Mutating a nanobody against a Bifidobacterium DNA-binding protein

The nanobody covers a mostly helical surface of its target, a DNA-binding protein from Bifidobacterium, where arginines and lysines flank a proline and a phenylalanine. Every structure and outcome here is computed, and none comes from an experiment.

Target sequence: MATDMLPKYVRDISDRLDVLADTVRDVFDTIYVNEEEAMRFLGVGRDFFRRYYKPFCGLKQGNTMTYRKSELLARRERLRSELGGSRAVDSE

Starting nanobody: QVQLQESGGGLVQAGGSLRLSCAASGNTSGIDFMGWYRQAPGKEREFVAGIYEDIIDYADSVKGRFTISRDNAKNTVYLQMNSLKPEDTAVYYCAALDVDSDDWYWGQGTQVTVSS

Numbering is sequential along each chain, not by antibody convention. All mutations are in the binder, and each variant is built on and compared with the incumbent, the best design so far.

1. Binder Gly50, in CDR2, only grazes target Phe56. How is binding affected by p.Gly50Ala? Prediction: Negatively, and the starting design stays. No reliable pose emerges, so contacts cannot explain the result, though there may be little room for even a methyl group.

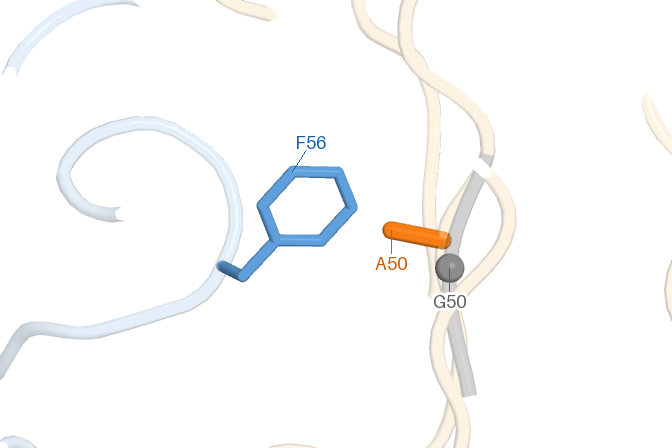
The p.Gly50Ala site beside target Phe56, with the old residue gray, the new orange and the target blue. Here and below, any dashes link polar atoms that lie close in one sampled model; the text goes by what most predictions agree on, which may be fewer bonds.

2. In CDR2, Ile55 rests against target Arg51, Tyr52 and Phe56, while Tyr58 makes a backbone hydrogen bond to target Arg78. Is the variant with p.Ile55Val and p.Tyr58Arg at least as good as the incumbent? Prediction: Yes, it surpasses it, and both mutations carry forward. Val55 and Arg58 keep the same contacts, leaving the gain unexplained and neither mutation individually credited.

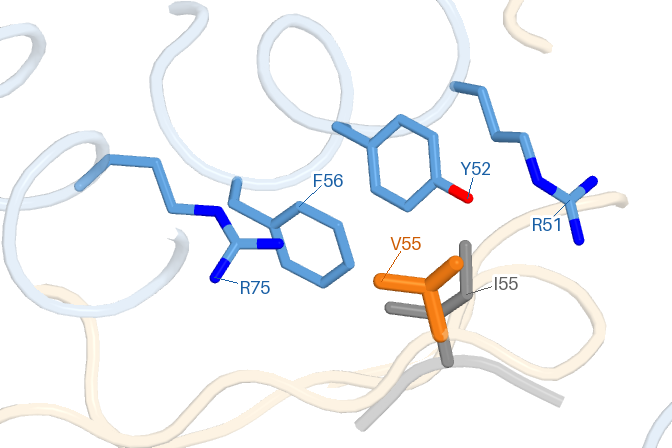
Mutation p.Ile55Val with target Arg51, Tyr52, Phe56 and Arg75.

3. Binder Phe33 (CDR1) and Tyr52 (CDR2) cover target Pro55 and Phe56, the tyrosine also reaching target Arg51. Is p.Phe33Ala with p.Tyr52Glu better, worse or a tie? Prediction: Far worse. The nanobody sits differently, with Ala33 lacking a steady contact and Glu52 near the similarly charged target Asp47. Lost aromatic packing and charge repulsion may both contribute.

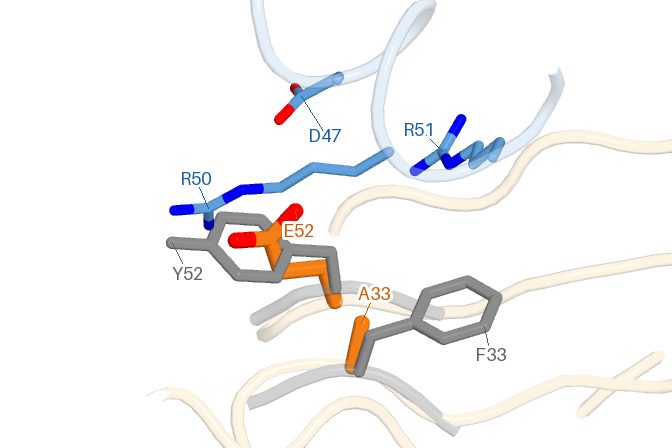
Mutations p.Phe33Ala and p.Tyr52Glu near target Asp47, Arg50 and Arg51, with the old binder overlaid on the new pose.

4. Asp57, in CDR2, forms salt bridges with target Arg75 and Arg78, touches target Phe56 and lies near target Glu82. Is the p.Asp57Ser variant a tighter or looser binder than the incumbent? Prediction: Much looser. Its placement becomes uncertain, suggesting that pairing with the arginines outweighs any repulsion from the glutamate.

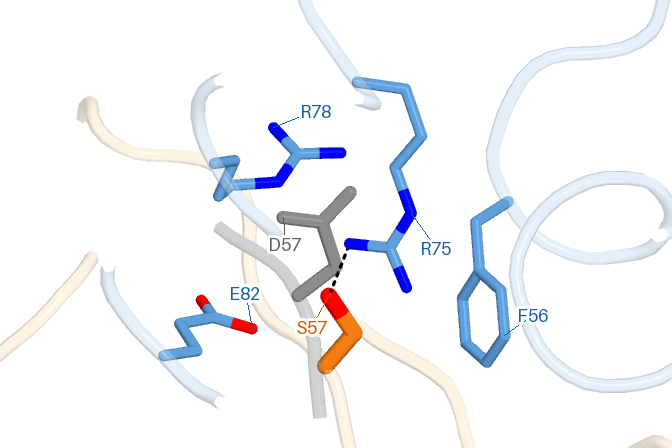
Mutation p.Asp57Ser with target Phe56, Arg75, Arg78 and Glu82.

5. Leu97, in CDR3, just brushes target Lys54 and Pro55. Does p.Leu97Gln improve, impair or maintain binding? Prediction: It likely improves it, and this variant becomes the incumbent. Gln97 hydrogen-bonds to the backbone of target Pro55, which a leucine side chain cannot do, and that probably explains the gain. Binder Val99 also settles against that proline but loses its backbone hydrogen bond to target Lys54.

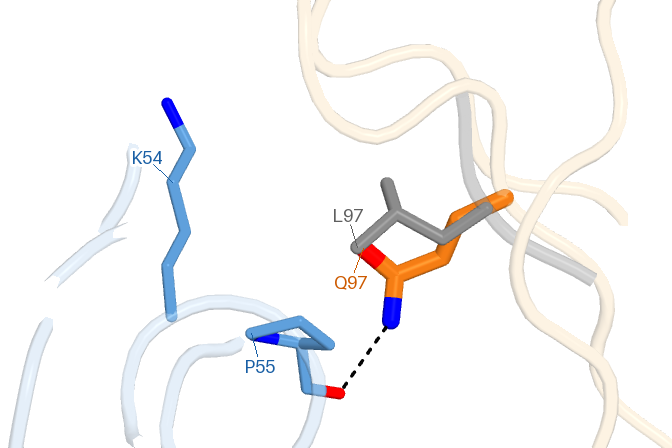
Mutation p.Leu97Gln beside target Lys54 and Pro55.

6. Binder Tyr52 now hydrogen-bonds to target Arg50 besides covering target Arg51, Pro55 and Phe56, and binder Asp57 pairs with target Arg75 and Arg78. How is binding affected by p.Tyr52Leu with p.Asp57Tyr? Prediction: Very negatively. No dependable pose is found. Losing the aspartate's charge could be enough, as the serine variant suggests, but leucine's share is unknown.

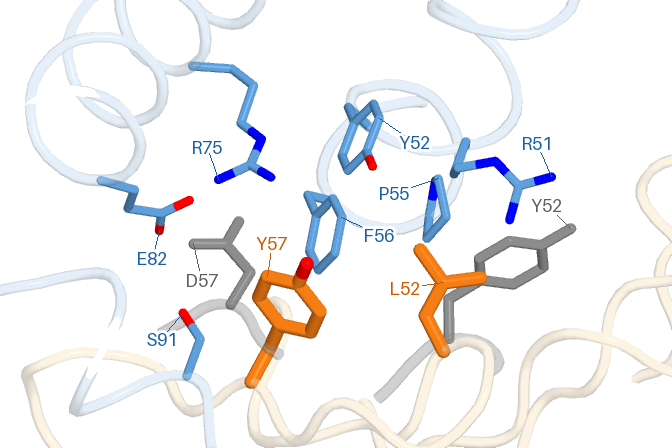
Mutations p.Tyr52Leu and p.Asp57Tyr among target Arg51, Pro55, Phe56 and Arg75.

7. Val99, in CDR3, leans on target Lys54 and Pro55, while binder Tyr52 contacts target Arg50, Arg51, Pro55 and Phe56. Does p.Tyr52Leu with p.Val99Ile at least match the incumbent? Prediction: No, it falls far short. In a shifted pose, Leu52 keeps only target Arg51 and Pro55, Ile99 moves to target Arg50, and binder Gln97 loses its hydrogen bond. Leucine may replace the ring poorly, or isoleucine may crowd its site.

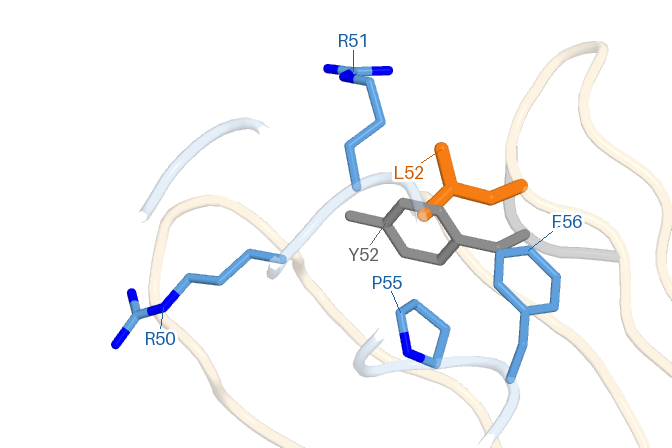
Mutation p.Tyr52Leu with target Arg50, Arg51, Pro55 and Phe56.

8. In CDR3, Ser101 has no lasting target contact, and Trp104 lies against target Lys60 and Met65. Is p.Ser101Asp with p.Trp104Gln better, worse or a tie? Prediction: Better, and both mutations join the incumbent. Gln104 stays against target Lys60 and hydrogen-bonds to the backbone of target Gly58 and Lys60. Those bonds are a plausible cause, although Asp101, still without a steady partner, might suit the basic surface through its charge.

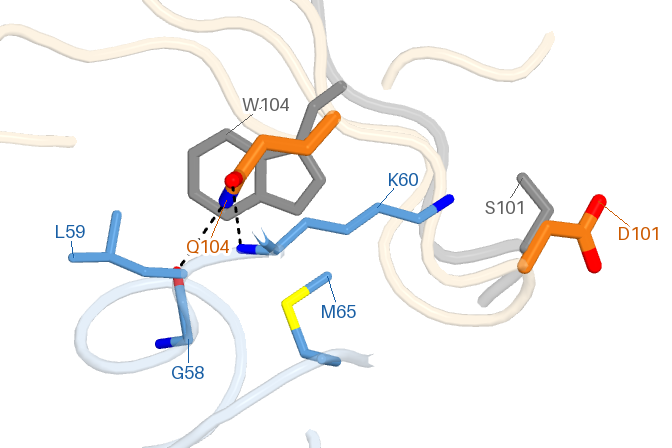
Mutations p.Ser101Asp and p.Trp104Gln with target Gly58, Leu59, Lys60 and Met65.

9. Binder Gln97 bonds to the target backbone at Pro55, and binder Gln104 does so at Gly58 and Lys60. Do p.Gln97Trp and p.Gln104Asn together make a tighter or looser binder? Prediction: Much looser. Both new side chains touch target Lys60 without those hydrogen bonds, and binder Asp102 loses its salt bridge to target Lys54. Tryptophan may be too bulky, or asparagine too short.

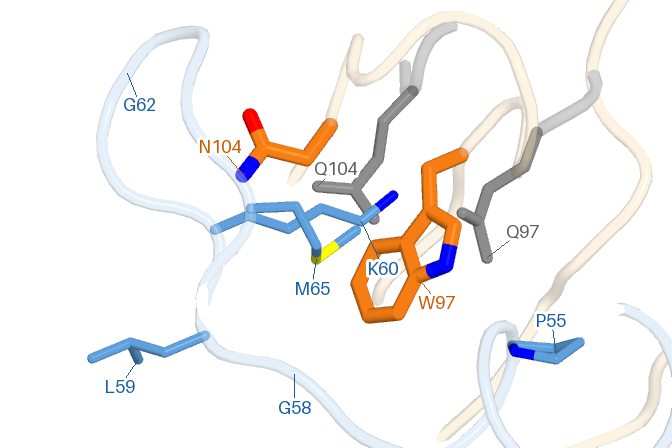
Mutations p.Gln97Trp and p.Gln104Asn near target Pro55, Gly58, Lys60 and Met65.

10. Binder Gly50 skims target Phe56, and binder Asp57 bridges target Arg75 and Arg78. Does p.Gly50Tyr with p.Asp57Lys improve, impair or maintain binding? Prediction: It likely impairs it severely. The nanobody cannot be placed with confidence. Lysine would presumably repel the arginines, and tyrosine adds bulk where even alanine fares poorly.

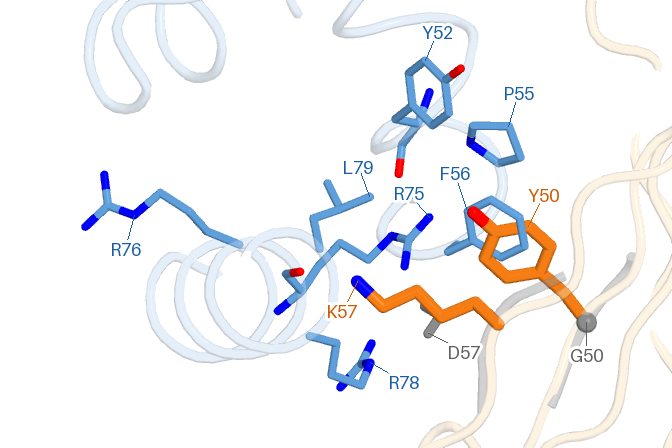
Mutations p.Gly50Tyr and p.Asp57Lys, overlaid on the earlier pose, near target Phe56, Arg75 and Arg78.

11. Binder Tyr52 covers target Arg51, Pro55 and Phe56, and its neighbor Glu53 forms a salt bridge with that arginine. How is binding affected by p.Tyr52Asn with p.Glu53Tyr? Prediction: Negatively. Asn52 still touches target Pro55 and Phe56 and bonds to the target backbone at Arg50 and Arg51, while Tyr53 rests on the latter. These contacts apparently do not repay the loss of the original ring and salt bridge.

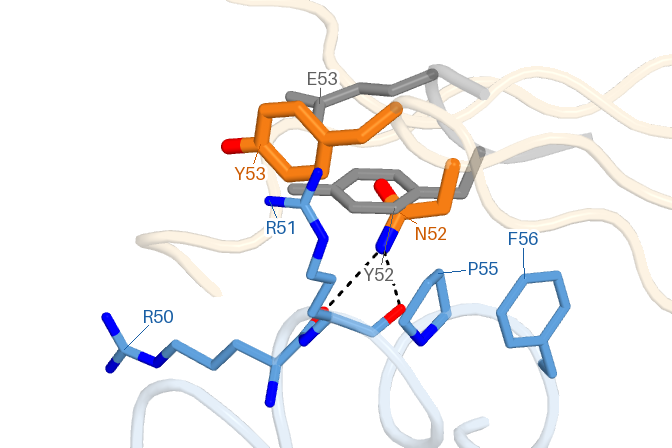
Mutations p.Tyr52Asn and p.Glu53Tyr with target Arg50, Arg51, Pro55 and Phe56.

12. Binder Phe33 sits on target Pro55 and Phe56, and binder Gln104 holds the target backbone at Gly58 and Lys60. Does p.Phe33Lys with p.Gln104Leu clear the bar set by the incumbent? Prediction: No, it misses by a wide margin. Lys33 keeps both partners and bonds to the proline's backbone, but Leu104 has no steady contact, the pose shifts, and binder Phe47 leaves target Phe56. Charge on a nonpolar patch and the missing glutamine amide could each be costly.

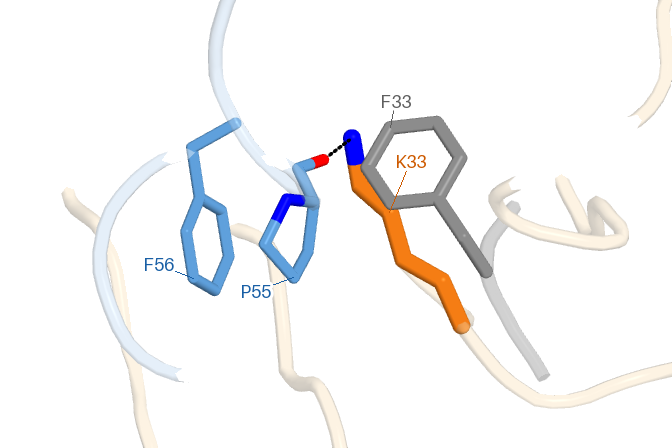
Mutation p.Phe33Lys beside target Pro55 and Phe56.

13. Binder Val99 nestles against target Lys54 and Pro55. Is the p.Val99Glu variant better, worse or a tie? Prediction: Worse. Glu99 scarcely reaches target Arg50, binder Asp100 loses its salt bridge to that arginine, and binder Gln97 loses its hydrogen bond. Although binder Asp103 gains a salt bridge to target Lys60, compact nonpolar packing seems more useful here than added charge.

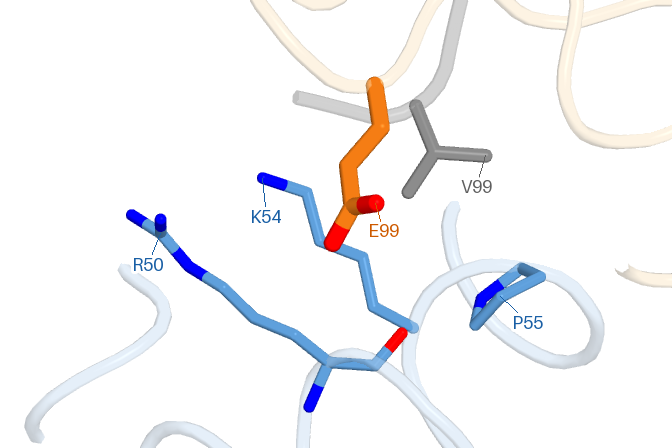
Mutation p.Val99Glu with target Arg50, Lys54 and Pro55.

14. Asp100, in CDR3, forms a salt bridge with target Arg50. Is the p.Asp100Asn variant a tighter or looser binder? Prediction: Neither; expected affinity is about the same, and the incumbent stays. Asn100 makes only glancing contact with target Arg50 and Lys54, while binder Arg45 gains a salt bridge to target Glu71. The original bridge may matter little, or the new one may compensate.

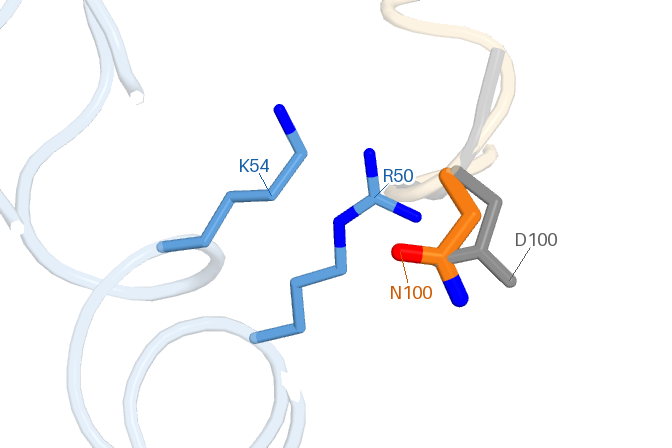
Mutation p.Asp100Asn beside target Arg50 and Lys54.

15. Binder Gly50 lies just within reach of target Phe56. Does p.Gly50Pro improve, impair or maintain binding? Prediction: It likely impairs it greatly. There is no trustworthy pose to interpret, but proline adds bulk and restricts the backbone, so the site may need glycine's smallness or flexibility.

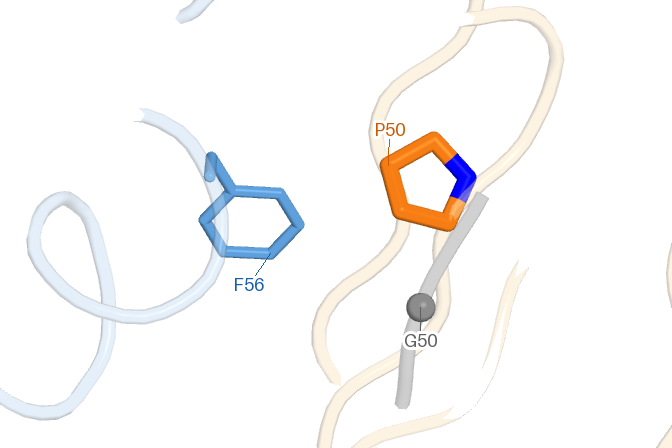
Mutation p.Gly50Pro beside target Phe56.

16. Binder Tyr52 lies across target Arg51, Pro55 and Phe56, and binder Gln97 bonds to that proline's backbone. How is binding affected by p.Tyr52Asn with p.Gln97Asn? Prediction: Negatively. Asn97 keeps the hydrogen bond, while Asn52 touches target Pro55 and Phe56 and bonds to the backbone of target Arg51. The missing ring is a reasonable suspect, though shortening residue 97 may also count.

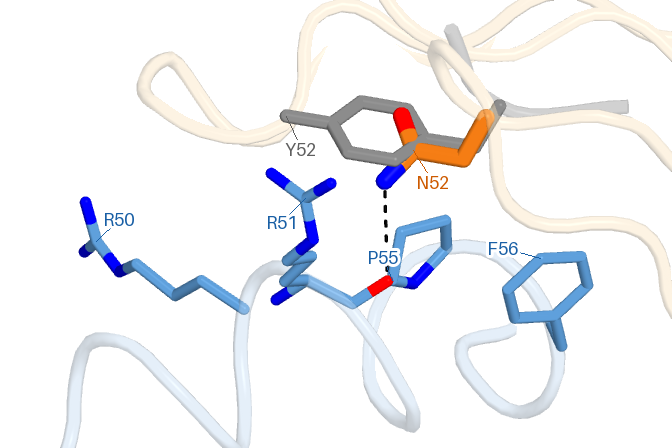
Mutation p.Tyr52Asn with target Arg50, Arg51, Pro55 and Phe56.

The best design overall is variant 8, carrying p.Ile55Val, p.Tyr58Arg, p.Leu97Gln, p.Ser101Asp and p.Trp104Gln. It is predicted to be far better than the starting nanobody, and its interface is modelled with confidence.

Final sequence: QVQLQESGGGLVQAGGSLRLSCAASGNTSGIDFMGWYRQAPGKEREFVAGIYEDVIDRADSVKGRFTISRDNAKNTVYLQMNSLKPEDTAVYYCAAQDVDDDDQYWGQGTQVTVSS

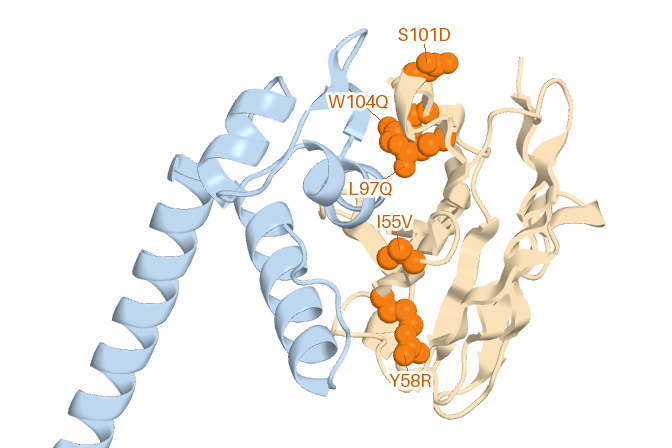
The final complex, with the target pale blue, the binder pale orange and the side chains that differ from the start as orange spheres.

What does this target want from a binder? The predictions favor aromatic cover over target Pro55 and Phe56, supplied by binder Phe33, Phe47 and Tyr52, with small nonpolar Val55 and Val99 alongside. Every variant replacing binder Phe33 or Tyr52 fares worse, though each also carries a second mutation.

They also favor acidic side chains facing the basic rim, above all binder Asp57 against target Arg75 and Arg78. Binder Glu53 and Asp54 pair with target Arg51, and binder Asp102 with target Lys54, although none is tested alone. The charge on binder Asp100 appears dispensable. The target backbone at Pro55, Gly58 and Lys60 seems best met by glutamines at binder positions 97 and 104, with the cleaner evidence at 97.

In the binder, the predictions argue against replacing Gly50, removing the negative charge at 57, putting glutamate at 99, or giving up the aromatic rings and the glutamines' hydrogen bonds.